Q: How does a binder get a grip on a surface that mixes exposed backbone, prolines, aromatic rings and charges of both signs? Take a bacterial DUF4326 domain-containing protein and a nanobody against it.

Target: MPERVQLSRRRGYRKPEGAVVVARPSRWGNPFTVEEFGRHEAVRRYEQMIRWKLGDDPTLLDPLRGKDLACWCPFDGEPCHADVLLKLASEGETDD

Starting nanobody: EVQLVESGGGLVQAGGSLRLSCVASGIISSYDPMAWYRQPPGNERDWVATIVFYTTQYADSVKGRFTVSRDNAKNTLYLQMNSLEPEDTATYYCWDYDNEIWGQGTLVTVSS

This is the structural model for those sequences.
């Protein structure tokens, strides 16, 4: 099952092979900052944006299907845009 | 393929202003997120500003001084930089999320 993995700058860290980096600056990065909007609102806006783009291109998330997604977000119980991508990529079809 | 070309950089005195442009070679979607980054000499590329639809966001270091905007009819992203300081010296790059592409950069040098 694909999962979110945390990027690290620690000595000896290696990104898991095959994981896709979804942090900025990548096409998958969340353009809505936590600093401006807070954790929940930034992620909510990100999901709205991705769902809008899926309506335009249903194949948008195909490159992410079955892949672990790497980002900087801590595992602290708060939402992360990588979890949105995991959820939407795993559904197998676009939302209505 | 979309290409991005920045312009408007140069040498300016502290307290001065510059306006940077980033022109896309093809049509970009009005809801394509676009951003400005900068790379100070000898440092990593740092985020400066982002525009998504009508929403603009700025790094704390530039809030109140810089303004990002876009003209979709001209496929152009702008960065208005006011009250420039020597710490703003960097190569400025535009970034297009949907096309996942950088421009070549335009150098801004702010002298004291």
């Amino acid at each position: 099952m694909p999962e979110r993995v945390q990027l690290s700058r620690r000595r000896g860290y290696r990104k898991p092979e095959g994981a896709v980096v979804v942090a900025r600056p990548s096409r998958w990065g969340n353009p809505f900052t936590v600093e401006e909007f807070g954790r929940h609102e930034a992620v909510r806006r990100y999901e709205q944006m991705i769902r809008w783009k899926l309506g335009d291109d249903p194949t948008l998330l195909d490159p992410l299907r079955g892949k672990d997604l790497a980002c900087w977000c801590p595992f602290d119980g708060e939402p992360c845009h990588a979890d949105v991508l995991l959820k939407l990529a795993s559904e197998g079809e676009t939302d209505d | 393929e979309v290409q991005l070309v920045e312009s408007g950089g140069g040498l300016v005195q502290a307290g001065g202003s510059l306006r940077l442009s980033c022109v896309a070679s093809g049509i970009i979607s009005s809801y394509d997120p676009m951003a400005w980054y900068r790379q100070p000499p000898g440092n990593e590329r740092d985020w400066v500003a982002t525009i998504v639809f009508y929403t603009t966001q700025y790094a704390d270091s530039v809030k109140g001084r810089f303004t990002v905007s876009r003209d979709n009819a001209k496929n152009t992203l702008y960065l208005q930089m006011n009250s420039l300081e020597p710490e703003d010296t960097a190569t400025y790059y535009c970034w297009d999320y949907d096309n996942e592409i950088w421009g070549q950069g335009t150098l801004v040098t702010v002298s004291s």

A: It has to cover greasy patches while giving buried polar groups partners. The target offers a loop from Arg24 to Thr33, and helices carrying Glu36, Phe37, Met49, Trp52 and Lys53. Numbering is sequential along each chain, not an antibody scheme. All structures and outcomes here come from computation, not experiment.

Q: Mutations are always in the binder. What about F53P and T55V in CDR2, with Y97F in CDR3? Phe53 has no steady contact, Thr55 rests on the target's Phe37, and Tyr97 lies against its Arg24, Gly29 and Pro31.

A: This variant comes out behind the start in the prediction. Pro53 finds no partner, Val55 shifts to the target's Phe32, and Phe97 loses Arg24. The missing hydroxyl may matter, but so may a proline constraining CDR2.

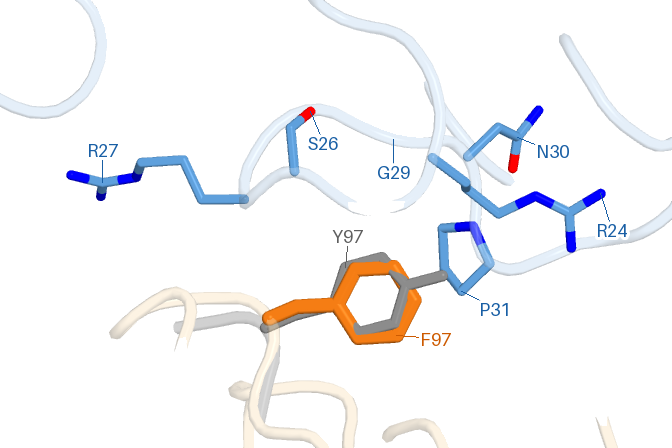
Y97F beside target Arg24, Gly29 and Pro31, with the old side chain gray, the new one orange and target residues blue. Here and below, any dashes link polar atoms that lie close in one sampled model; some don't hold up in repeat predictions, and the text doesn't count them.

Q: And T50A, Y97G and D98L? Thr50 in CDR2 grazes the target's Pro31, Tyr97 covers the loop, and Asp98 forms a salt bridge with its Lys53.

A: The prediction puts it far behind, with no reliable binding arrangement. Removing both a ring and a charge pair plausibly leaves CDR3 too little to hold.

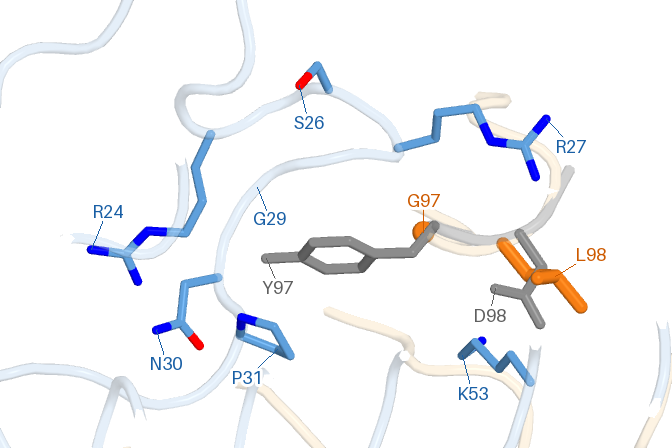
Y97G and D98L laid onto the earlier pose, near target Gly29, Pro31 and Lys53.

Q: What if Thr50, at the edge of the target's Pro31, and Tyr97, on the loop, change through T50I and Y97Q?

A: That comes out ahead in the prediction and becomes the running best. Ile50 packs against Pro31, while Gln97 leans on the target's Arg27 and hydrogen-bonds to the backbone of Arg27 and Gly29. The binder's Tyr31 also gains Met49, and its Gln57 gains Glu36. A hydrocarbon against proline and an amide against exposed backbone both make sense, though their shares cannot be separated.

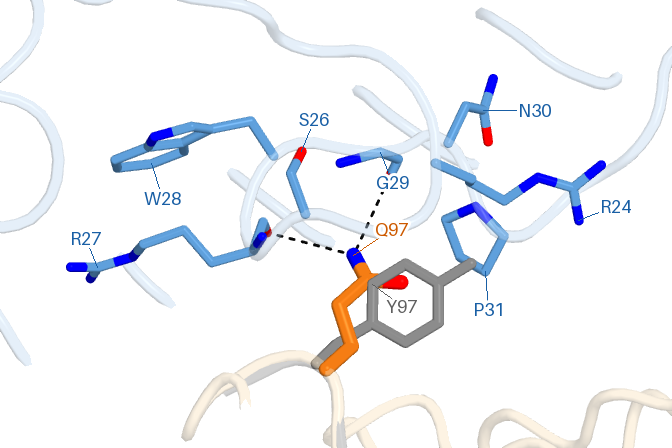
Y97Q beside target Arg27, Gly29 and Pro31.

Q: From there, how do P33M, V52F and Q97N fare? Pro33 in CDR1 and Val52 in CDR2 both touch the target's Pro31, Val52 also meets Phe32, and Gln97 bonds to the loop backbone.

A: They fall far behind, and no convincing complex emerges. Two larger residues may crowd Pro31, and asparagine, a carbon shorter than glutamine, may not reach the backbone.

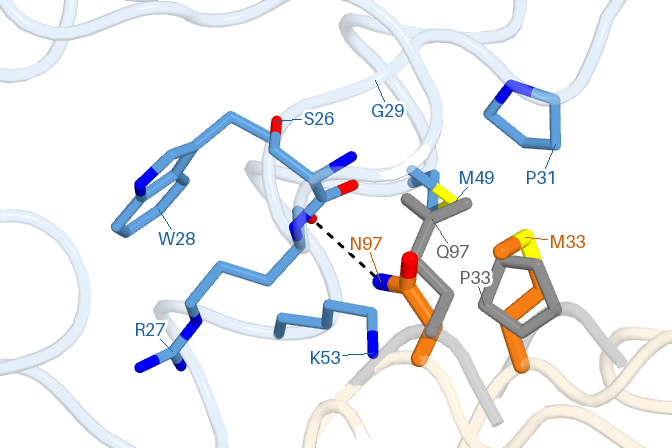
Q97N and P33M near target Arg27, Gly29 and Pro31.

Q: What about S29N and T55G? Ser29 in CDR1 brushes the target's Trp52, and Thr55 now contacts its Phe32 and Phe37.

A: Far behind in the prediction, with the binder's placement uncertain. Glycine gives up the side chain that meets those rings and may loosen CDR2, though Asn29 could contribute.

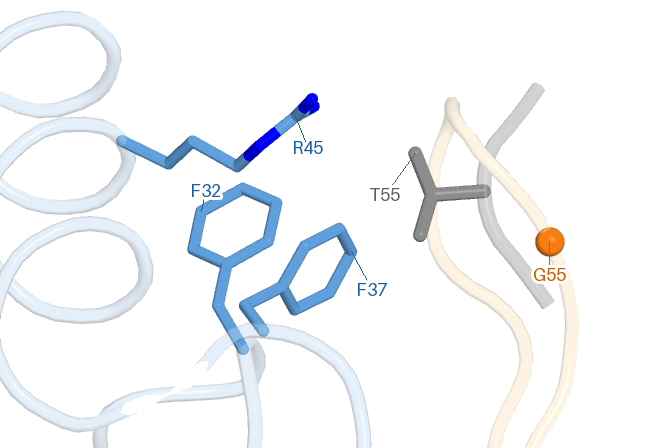
T55G near target Phe32 and Phe37.

Q: Suppose CDR3 takes Q97R and E100D. Gln97 and Glu100 both hydrogen-bond to the backbone of the target's Arg27, and Glu100 lies along Ser26 and Arg27.

A: The variant lands far behind, without a trustworthy pose. Arg97 would bring positive charge near the target's arginines, and Asp100 may be too short for the loop.

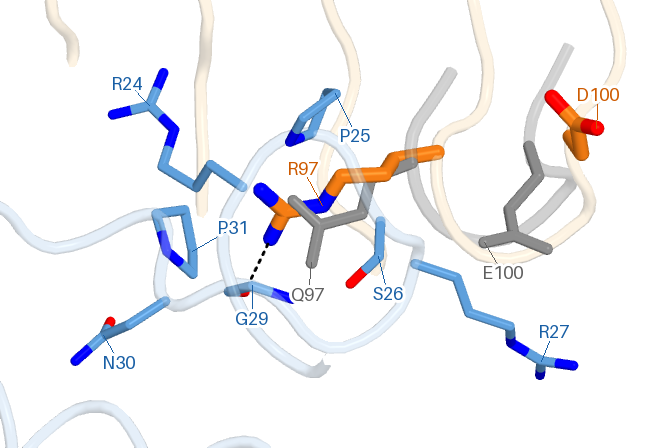
Q97R and E100D near target Arg24, Ser26 and Arg27.

Q: And Y31F with Q57H? Tyr31 in CDR1 touches the target's Met49 and Trp52, with a backbone hydrogen bond to Lys53. Gln57 in CDR2 bonds to Pro31 and Thr33 and lies against Phe32, Thr33, Glu36 and Phe37.

A: This pair comes out far behind. Phe31 loses Met49, His57 keeps only the two phenylalanines, and the binder's Thr55 loses both of them. A rigid ring at 57 may fit poorly and displace CDR2.

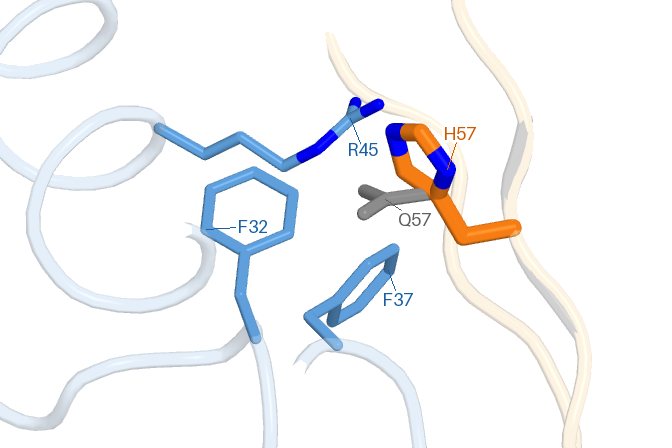
Q57H near target Phe32 and Phe37, with the old binder laid onto the new pose.

Q: What of Q57I and D98E? Gln57 makes those same hydrogen bonds, and Asp98 pairs with the target's Lys53.

A: The prediction places it ahead, making it the running best. Ile57 gives up the hydrogen bonds but packs against the target's Phe32, Glu36 and Phe37. Glu98 keeps the salt bridge, and the framework's Lys63 regains one with Glu36 that the start had. Although Tyr31 loses Met49 and Thr55 loses both rings, a compact hydrophobic residue at 57 seems to suit this aromatic patch.

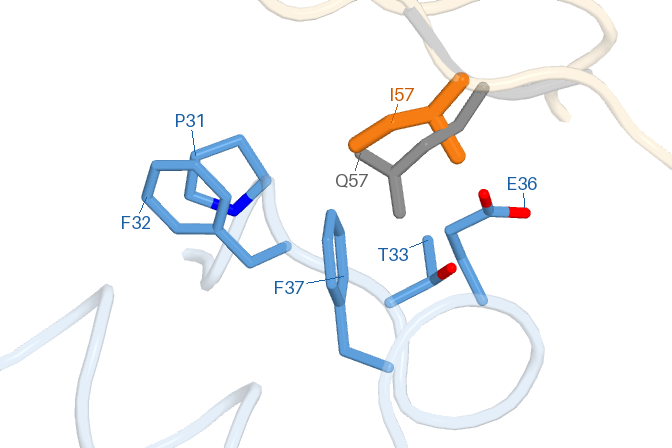
Q57I beside target Phe32, Thr33, Glu36 and Phe37.

Q: How about Q97S and E100L, replacing the two residues bonded to the backbone of the target's Arg27?

A: They trail far behind, and the complex cannot be placed with confidence. Serine is probably too short, and a leucine side chain cannot hydrogen-bond.

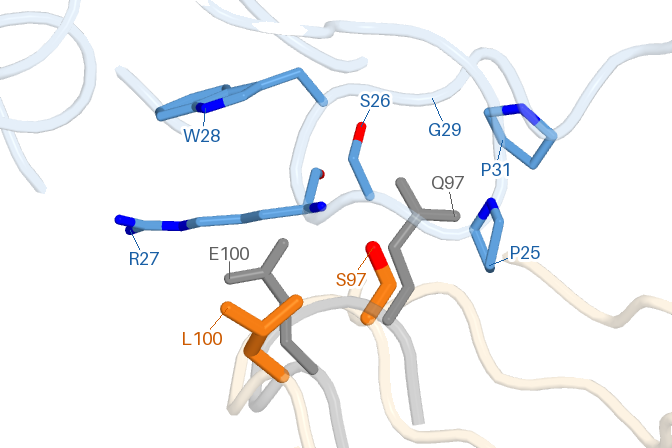
Q97S and E100L near target Ser26, Arg27 and Gly29.

Q: What happens with Y31I, E98D and N99Y? Tyr31 rests on the target's Trp52, Glu98 pairs with Lys53, and Asn99 in CDR3 has no lasting contact.

A: This variant comes out ahead and takes over as the running best. Ile31 packs against both Trp52 and Lys53 and forms a backbone hydrogen bond to Lys53. Asp98 keeps the salt bridge, and Thr55 recovers the target's Phe32. Isoleucine may nestle better between ring and lysine stem. Tyr99 has no steady partner, so contacts explain no role for it.

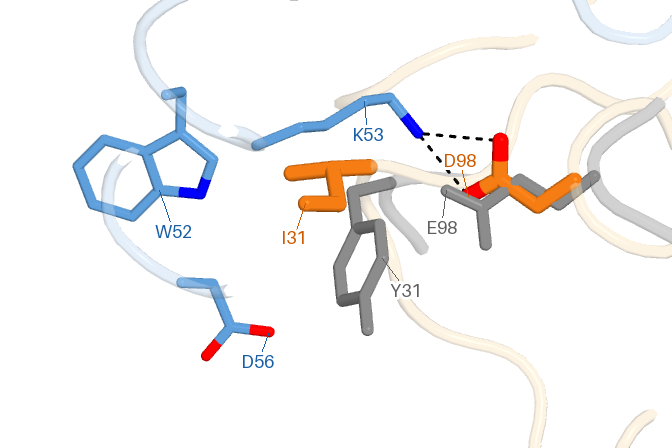
Y31I and E98D beside target Trp52 and Lys53.

Q: Then I31L and E100D? Ile31 sits against the target's Trp52 and Lys53, and Glu100 holds Ser26 and Arg27.

A: Behind in the prediction. Leu31 keeps Trp52 and the backbone bond but no longer packs against Lys53. Asp100 only skims the loop, losing its hydrogen bond. Branching at 31 and reach at 100 may both count.

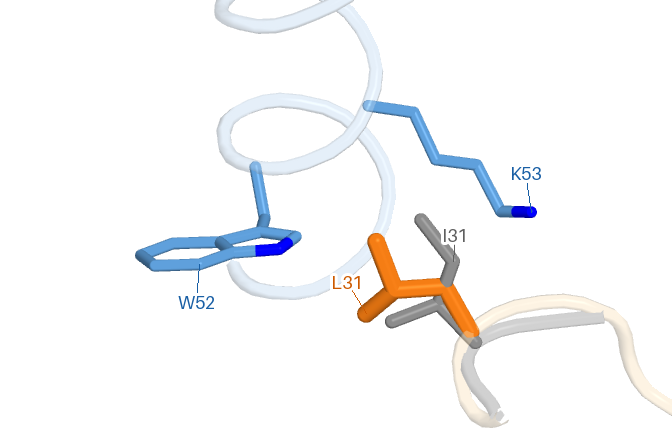
I31L beside target Trp52 and Lys53.

Q: What about D32L and V52F? Asp32 in CDR1 just reaches the target's Lys53, and Val52 sits on Pro31 and Phe32.

A: The prediction leaves this far behind. Leu32 stays marginal, and Phe52 trades Pro31 for the target's Met49. Ile31 loses its hold on Lys53, and Thr55 loses Phe32. The larger ring probably pushes its neighbours away, though losing an acid near Lys53 could also hurt.

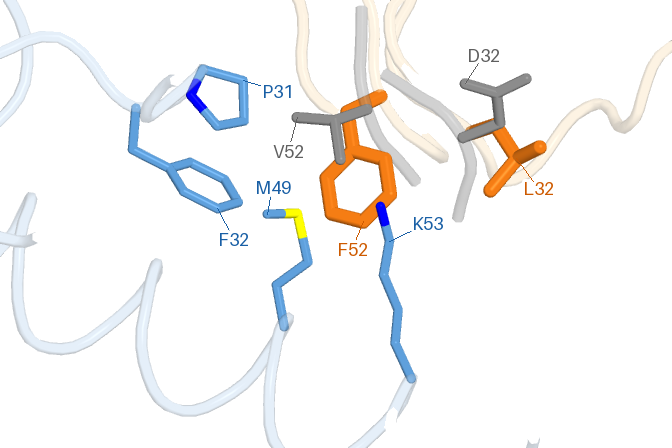
V52F and D32L near target Pro31, Phe32, Met49 and Lys53.

Q: And I50F, I57L and E100R? Ile50 touches the target's Pro31, Ile57 spans Phe32, Thr33, Glu36 and Phe37, and Glu100 bonds to Arg27.

A: They come out far behind, with no dependable pose. Arg100 would face another positive charge, while Phe50 and Leu57 alter shapes that may already fit closely.

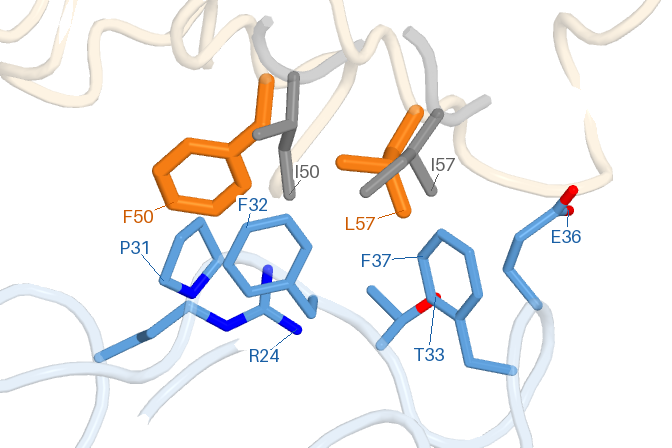
I57L and I50F near target Pro31, Phe32 and Phe37.

Q: How do F53Y, I57Y and Q97F do? Phe53 now touches the target's Trp52, Ile57 covers the aromatic patch, and Gln97 bonds to Arg27 and Gly29.

A: The variant ends up far behind. Tyr57 adds backbone hydrogen bonds to the target's Pro31 and Phe32, but Tyr53 only grazes Met49 and Trp52, and Phe97 swaps its bonds for packing on Arg24, Gly29 and Pro31. Ile31 loses Lys53, Thr55 loses Phe32, and the binder's Asp60 nears the like-charged Glu35. Local gains at 57 apparently cannot offset the losses elsewhere.

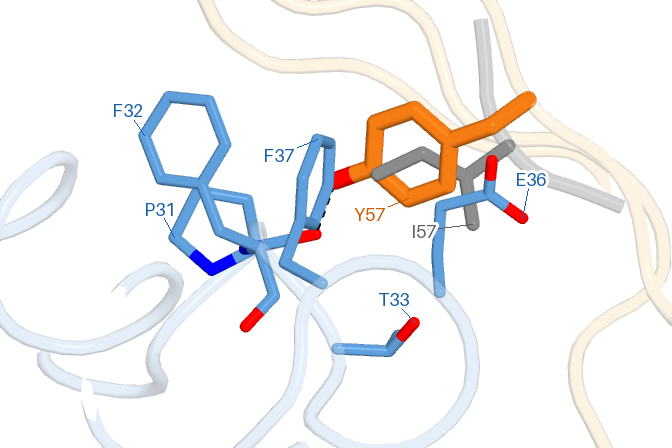
I57Y beside target Pro31, Phe32, Thr33 and Phe37.

Q: What about P33L, Q97L and E100Q? Pro33 meets the target's Pro31, while Gln97 and Glu100 hold the loop backbone.

A: The prediction sets it far behind and settles on no clear arrangement. Leu97 cannot replace the amide's bonds, Gln100 drops the charge beside Arg27, and Leu33 may reshape CDR1.

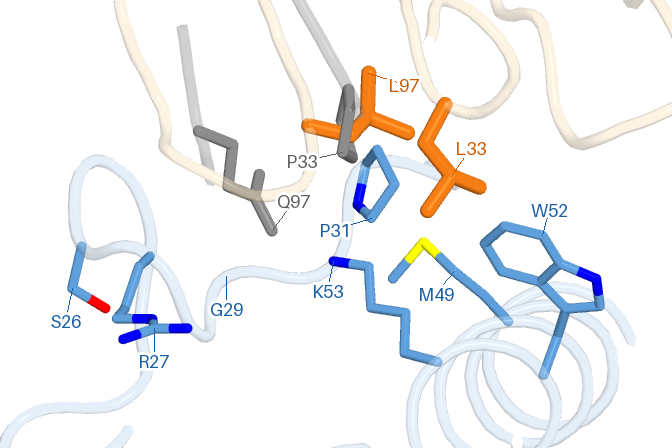
Q97L and P33L near target Arg27, Gly29 and Pro31.

Q: And P33L, I50P and V52I, where all three old residues contact the target's Pro31?

A: This falls far behind, with the docking unresolved. The replacements are all nonpolar, so shape is the likelier problem, and proline at 50 could disrupt a beta strand.

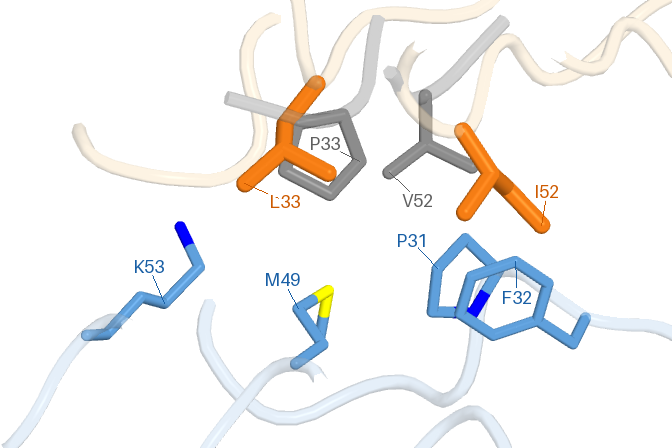
V52I and P33L laid onto the earlier pose, near target Pro31 and Phe32.

Q: What of I31M, D32N and V52T? Ile31 touches the target's Trp52 and Lys53, Asp32 skims Lys53, and Val52 covers Pro31 and Phe32.

A: It comes out behind in the prediction. Met31 retains only Trp52, and Asn32 stays marginal. Thr52 keeps valine's contacts but puts a hydroxyl on a greasy surface. That, or the looser hold on Lys53, may explain the drop.

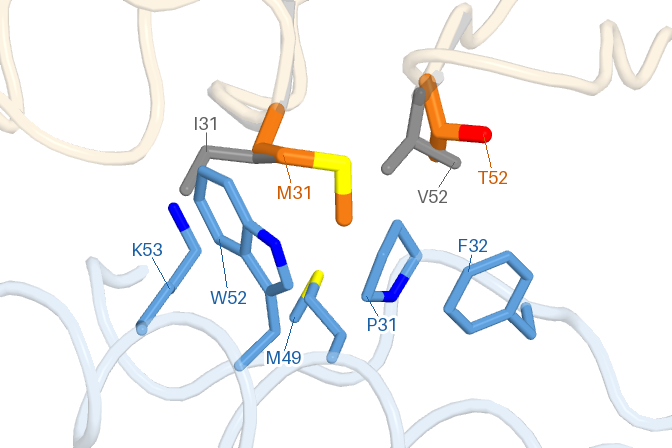
I31M and V52T near target Pro31, Phe32, Trp52 and Lys53.

Q: Which design is best overall?

A: The one carrying Y31I, T50I, Q57I, Y97Q and N99Y, with Asp98 restored. It comes out far ahead of the start in the prediction, with moderate confidence in its interface.

Final nanobody: EVQLVESGGGLVQAGGSLRLSCVASGIISSIDPMAWYRQPPGNERDWVAIIVFYTTIYADSVKGRFTVSRDNAKNTLYLQMNSLEPEDTATYYCWDQDYEIWGQGTLVTVSS

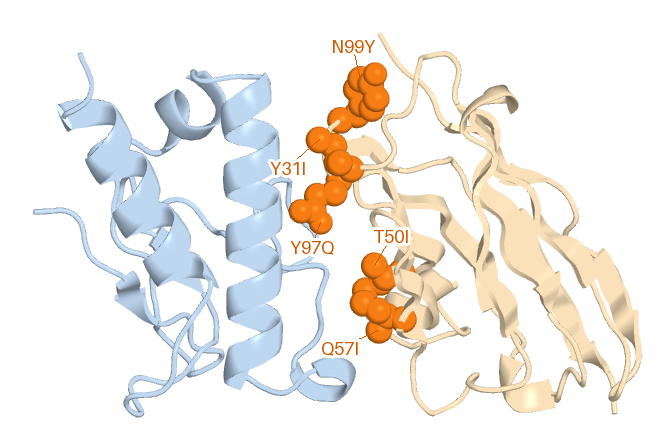
The whole final complex, with the target pale blue, the binder pale orange and side chains that differ from the start as orange spheres.

Q: So what does this target want from a binder?

A: The predictions favor compact hydrophobic residues on its nonpolar patches: the binder's Pro33, Ile50 and Val52 around the target's Pro31, Ile57 and Thr55 against Phe32 and Phe37, and Ile31 against Trp52 and Lys53. For the loop backbone at Arg27 and Gly29, they favor polar side chains with reach, Gln97 and Glu100. An acid at 98, of either length, pairs with the target's Lys53, and the binder's Lys63 pairs with Glu36. Throughout, the binder's Trp47, Trp95 and Trp102 stay unchanged, covering Thr33, Ser26 and Pro25.

Mutations always come in groups, so each preference is an inference. With that caution, the predictions argue against aromatic rings at binder positions 50, 52 and 57, replacing Pro33, stripping the side chain from 55, and shortened, greasy or positively charged residues at 97 and 100.